Shaping a nanobody against bacterial dUTPase

The target is a bacterial deoxyuridine 5'-triphosphate nucleotidohydrolase (dUTPase), and the binder is a 125-residue nanobody. All structures and changes in binding here are computed, and none has been measured.

Target: MNNINICITKLPNYKDLPLPKHATQQSAGVDLVAAIENNISIKPGQIELVPAGISIAIPEGFEGQVRPRSGLSFKHGITVINAPGTIDSDYRGEIKVPLINLGNKNFTIERGMRIAQLVIAKYEKIEWNLVDQLHINNSRGDAGFGSTGLKSK

Starting design: QVQLVESGGGSVQAGGSLRLSCAASGRTFSIDAMAWFRQAPGKERENVAVIVFRRGRTYYAESVKGRFTISRDNAKNTVYLQMNSLKPEDTAVYYCAAYQVSFSRGSFNDLKTYWGQGTQVTVSS

Numbering is sequential along each chain, with no antibody scheme. The starting nanobody rests CDR1 against target Ile81 and Asn82, and CDR2 against target Ile100, Leu102 and their surroundings. CDR3 reaches from target Ile47 and Pro98 to Asp90 and Tyr91, while framework Asn47 hydrogen-bonds to the backbone of target Gly45. Each mutant carries substitutions in the running best, initially this design, and is compared with it.

1. Q: Binder Arg54 packs against target Ala83 and Pro84 and hydrogen-bonds to their backbone, while Gly106 grazes target Tyr91. What does R54S+G106F do? A: The mutant ranks about level, so the starting design stays. Ser54 only brushes target Ile81 and Ala83, and Phe106 skims target Tyr91 and Gly93. The arginine's bonds seem dispensable, unless the phenylalanine compensates.

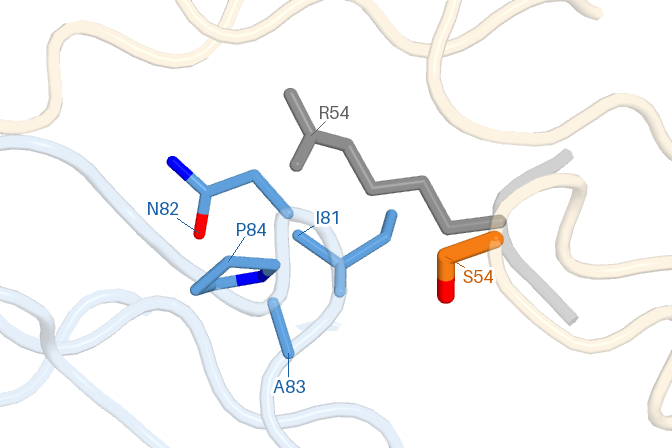
R54S beside target Ile81 to Pro84, with the old side chain gray, the new one orange and target residues blue. Throughout, dashed lines are the polar contacts of just the one model drawn; the text follows the consensus of the predictions, so the two can differ.

2. Q: Binder Arg105 forms a salt bridge with target Asp90, and Asp110 lightly touches target Leu49. How does R105F+D110N fare? A: It is a far poorer predicted binder. Asn110 keeps the light touch, but Phe105 merely brushes target Asp88 and Tyr91. An uncharged ring cannot replace the salt bridge, which may explain the drop.

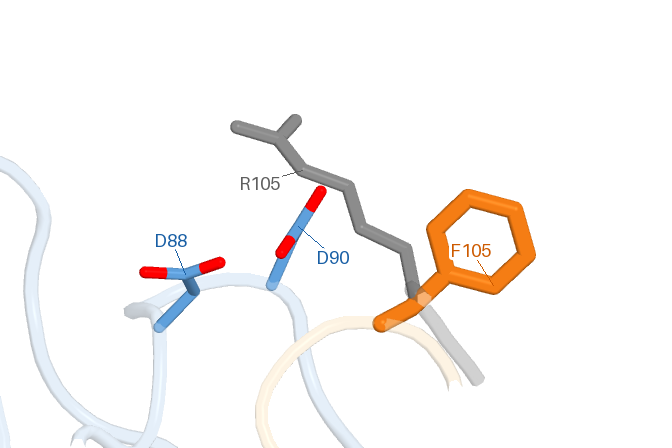
R105F near target Asp88 and Asp90.

3. Q: Besides Arg54 at target Ala83 and Pro84, binder Tyr59 lies on target Pro44, Gly45 and Leu102, Val101 on target Asn82 and Pro98, and Asn109 on target Lys96. What follows from R54N+Y59Q+V101F+N109Q? A: The modelled interface deteriorates. Gln59 and Gln109 hydrogen-bond to target Asn104 and the Lys96 backbone, respectively, but positions 54, 59 and 101 all lose packing. The new bonds apparently do not repay those losses.

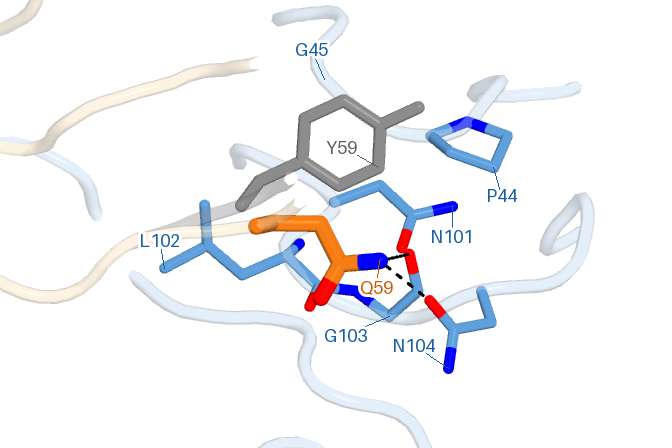
Y59Q among target Pro44, Gly45, Leu102 and Asn104.

4. Q: Binder Tyr99 packs against target Ile47, Arg105 pairs with target Asp90, and Phe108 rests on target Tyr91, which Gly106 grazes. Where does Y99F+R105Y+G106A+F108D rank? A: Lower. Phe99 retains its packing, but Tyr105 meets target Asp90 without a salt bridge, Ala106 has no lasting contact, and Asp108 makes only glancing ones. Removing a positive charge and adding a negative one near target Asp90 and Glu94 is a plausible cost.

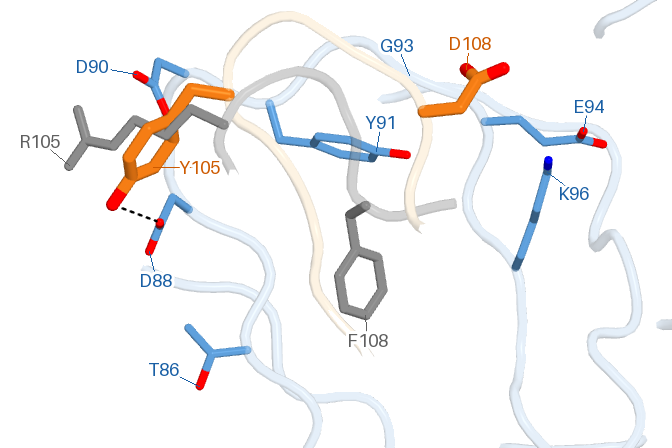
R105Y+F108D near target Asp90, Tyr91, Glu94 and Lys96.

5. Q: Binder Val52 packs on target Ile100 and Leu102, and Arg57 touches that leucine and hydrogen-bonds to target Ser73. Gly106 skims target Tyr91, and Leu111 meets target Ile47. What about V52G+R57T+G106Y+L111I? A: The mutant ranks far lower, with no reliable placement on the target. Glycine removes a hydrophobic side chain at 52, a possible cause, but the four effects cannot be separated.

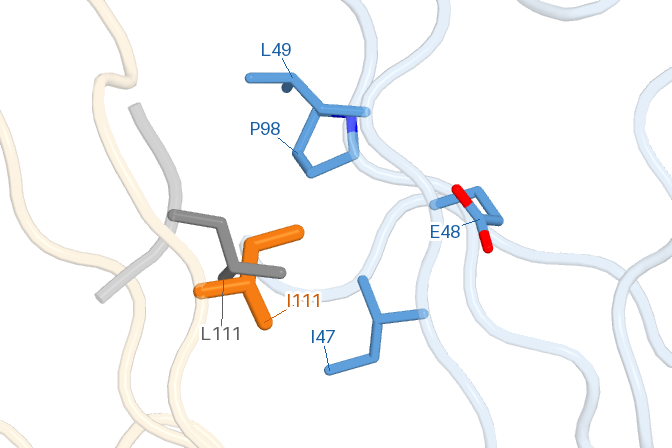
L111I beside target Ile47, Leu49 and Pro98.

6. Q: Binder Asn109 lies against target Lys96 and Leu111 against target Ile47, while Arg55 and Lys112 have no steady partners. What comes of R55P+N109L+L111V+K112R? A: The modelled interface improves, and this becomes the running best. Val111 packs on target Ile47 and Leu49, Leu109 brushes target Leu49, Tyr91 and Lys96, and Pro55 and Arg112 stay clear. The pose shifts: framework Phe37 meets target Gly45 and Gln46, and Glu44 pairs with target Lys43, while binder Ala33, Asn47 and Arg54 lose contacts. The smaller valine may let the nanobody settle differently, though the credit is shared.

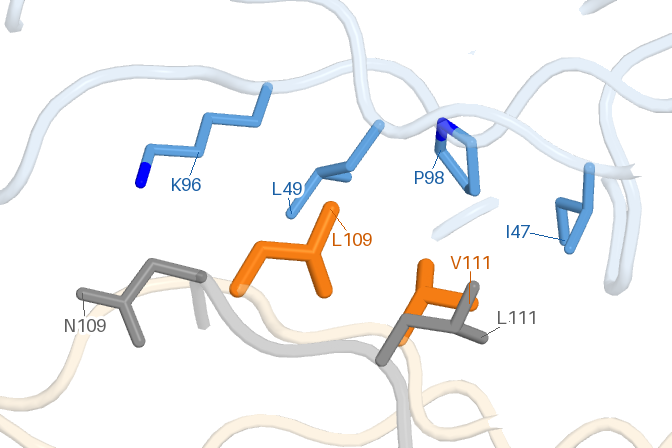
N109L+L111V against target Ile47, Leu49, Lys96 and Pro98.

7. Q: Binder Tyr99 now hydrogen-bonds to the backbone of target Gly45 and packs on Gly45, Ile47 and Ile100. Phe103 has no regular partner. How does Y99E+F103Y compare? A: It is a much poorer predicted binder, and its pose is uncertain. Placing a charged glutamate between isoleucines is probably more disruptive than adding a hydroxyl at 103.

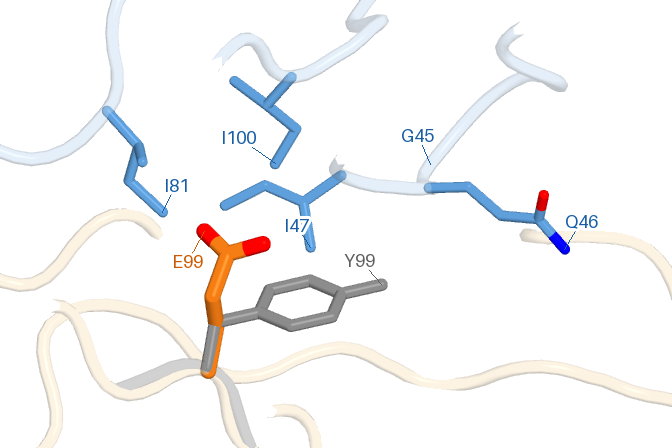
Y99E laid onto the earlier pose, near target Gly45, Ile47 and Ile100.

8. Q: Binder Tyr99 and Val111 both touch target Ile47, and the valine also meets target Leu49. What is the effect of Y99L+V111I? A: The modelled interface deteriorates sharply, leaving no dependable pose. Both new residues are hydrophobic, so shape may matter: leucine lacks tyrosine's reach and hydroxyl, and isoleucine could crowd position 111.

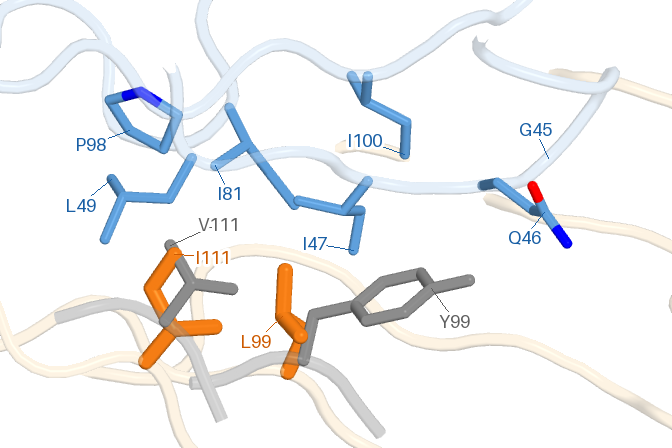
Y99L+V111I around target Gly45, Ile47, Leu49 and Ile100.

9. Q: Binder Val50 sits against target Leu102, and Arg105 still pairs with target Asp90. Where does V50M+R105K land? A: It ranks far lower. Met50 packs on target Gly45 and Ile100 instead, Lys105 finds no steady partner, and binder Phe37 and Glu44 lose their contacts. Methionine may displace the framework, and lysine may lack the reach of arginine.

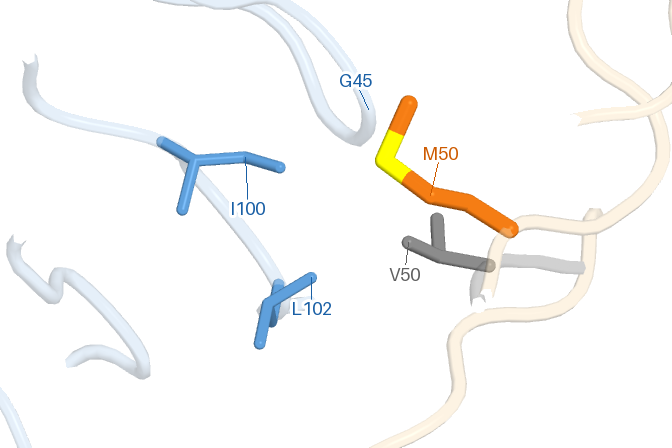
V50M near target Gly45, Ile100 and Leu102.

10. Q: Binder Ala33 grazes target Ile81 and Thr113 grazes target Ile47, on which Tyr99 and Val111 both pack. What does A33E+Y99H+V111M+T113F bring? A: A far poorer predicted binder results, without a trustworthy pose. Added charge, polarity and bulk around these isoleucines could each be responsible.

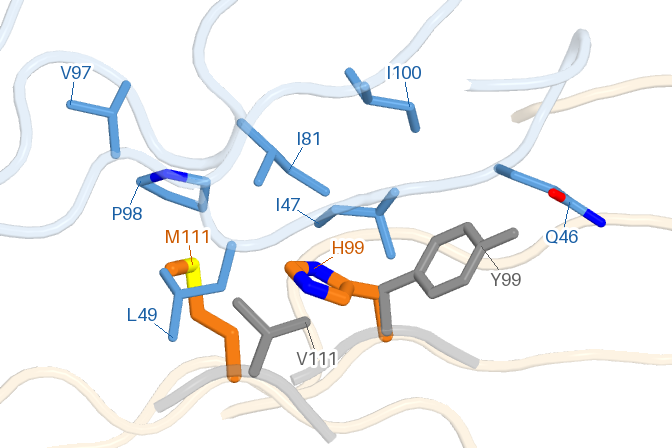
Y99H+V111M laid onto the earlier pose, by target Ile47, Leu49 and Ile100.

11. Q: Binder Tyr99 bonds to target Gly45, Val101 packs on target Pro98, Arg105 pairs with target Asp90, and Phe108 now leans on target Lys96. How does Y99I+V101Y+R105S+F108Q do? A: It ranks much lower and cannot be placed with confidence. Isoleucine cannot make the hydrogen bond, nor serine the salt bridge, but no single substitution can be blamed.

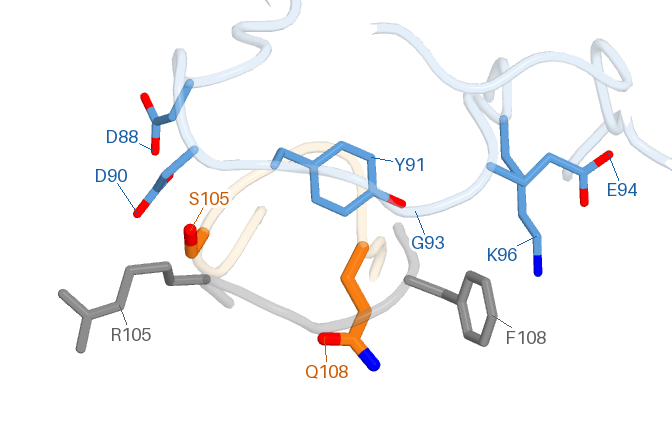
F108Q+R105S near target Asp90, Tyr91 and Lys96.

12. Q: With binder Tyr99 against target Gly45, Ile47 and Ile100, and Phe108 against target Lys96, what happens with Y99K+F108L? A: The modelled interface deteriorates greatly, and no convincing pose emerges. Every nonpolar, acidic or basic replacement for Tyr99 in this pose has accompanied that result, suggesting that its ring and hydroxyl anchor the loop.

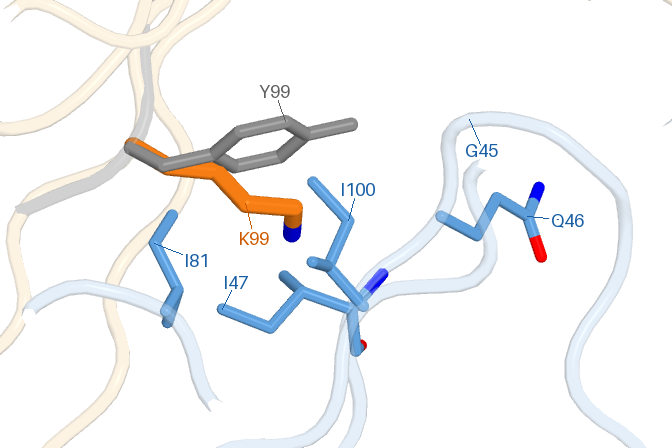
Y99K laid onto the earlier pose, near target Gly45, Ile47 and Ile100.

13. Q: Binder Asp32 packs against target Ile81 and Asn82, and Val101 against target Pro98. What does D32Y+V101F change? A: The mutant is a far poorer predicted binder. Phe101 moves onto target Ile81 and Asn82, while Tyr32 loses steady contact. Hydrogen bonds from binder Arg54 to target Asn82 and binder Glu62 to target Asn104 also disappear. Two large rings may be too much for this corner.

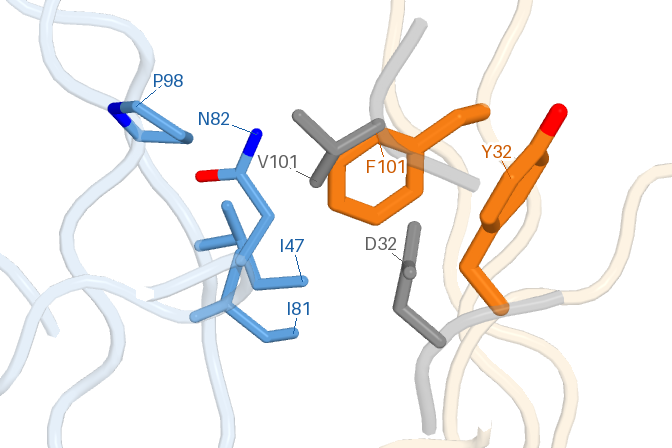
V101F+D32Y around target Ile81, Asn82 and Pro98.

14. Q: Binder Asp32 touches target Ile81 and Asn82, while Phe103 has no lasting contact. What is the outcome of D32N+F103K? A: This better predicted binder becomes the running best. Lys103 forms a salt bridge with target Asp88 and a hydrogen bond to the target Thr86 backbone. Asn32 packs on target Ile81 alone, and binder Phe37 and Arg54 each lose a contact. The new charge pair is the likeliest gain, although neither substitution is tested alone.

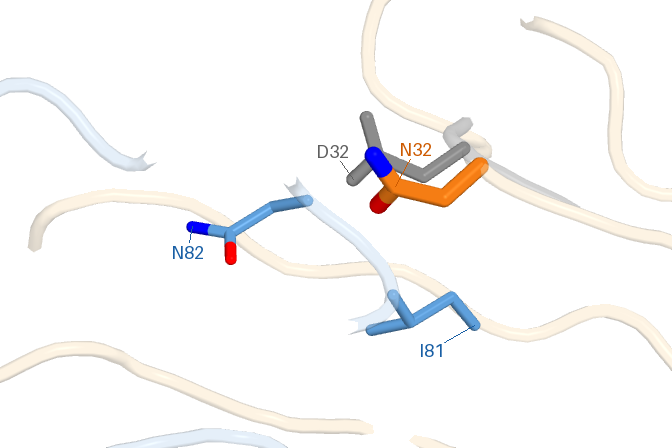
D32N beside target Ile81 and Asn82.

15. Q: Binder Val52 packs on target Leu102, and Phe108 now only skims target Tyr91, Glu94 and Lys96. How does V52L+F108Q rank? A: Higher, so it becomes the running best. Leu52 stays on target Leu102, and Gln108 brushes target Tyr91 and Lys96. The contacts change too little to explain the gain. Since F108Q also appears in mutant 11, the other substitutions probably caused that decline.

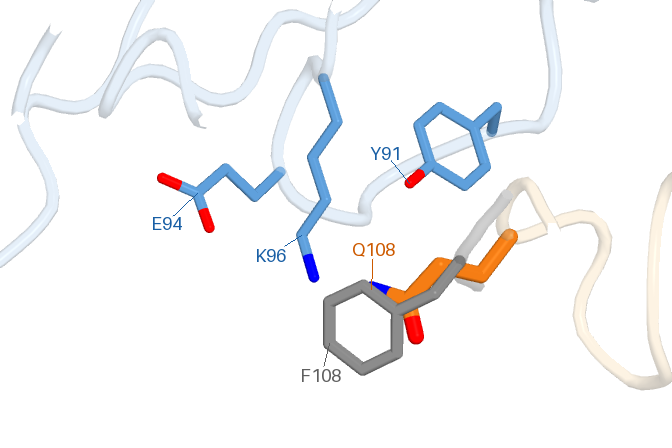
F108Q near target Tyr91, Glu94 and Lys96.

Mutant 15 is the overall best. It carries D32N+V52L+R55P+F103K+F108Q+N109L+L111V+K112R, has a confidently modelled interface, and is a far better predicted binder than the start.

Final design: QVQLVESGGGSVQAGGSLRLSCAASGRTFSINAMAWFRQAPGKERENVAVILFRPGRTYYAESVKGRFTISRDNAKNTVYLQMNSLKPEDTAVYYCAAYQVSKSRGSQLDVRTYWGQGTQVTVSS

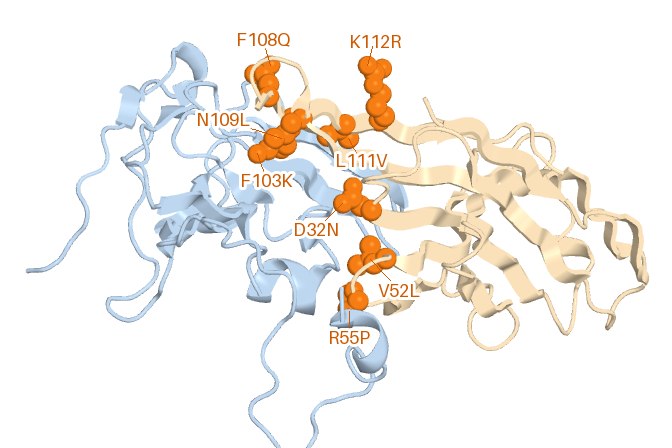
The final complex, with the target pale blue, the binder pale orange and side chains that differ from the start as orange spheres.

The predictions favor close-fitting cover for the target's hydrophobic strands. Binder Tyr99 is central, packing on target Ile47, Ile81 and Ile100 and bonding to the Gly45 backbone. Aliphatic side chains surround it: Val111 and Leu109 over target Leu49, Val101 on target Pro98, and Val50 and Leu52 joining Tyr59 on target Leu102. Framework Phe37 and Asn47 cover target Gly45, and compact Asn32 meets target Ile81.

At the edges, the predictions favor complementary charges: binder Lys103 with target Asp88, and binder Glu44 with target Lys43. Arg105 is worth keeping, since every mutant replacing it ranks lower, although its salt bridge is not among the final contacts. The predictions argue against replacing Tyr99, putting rings at 32 or 101, and enlarging Val50 or Val111, with the caution that each of these substitutions is tried only alongside others.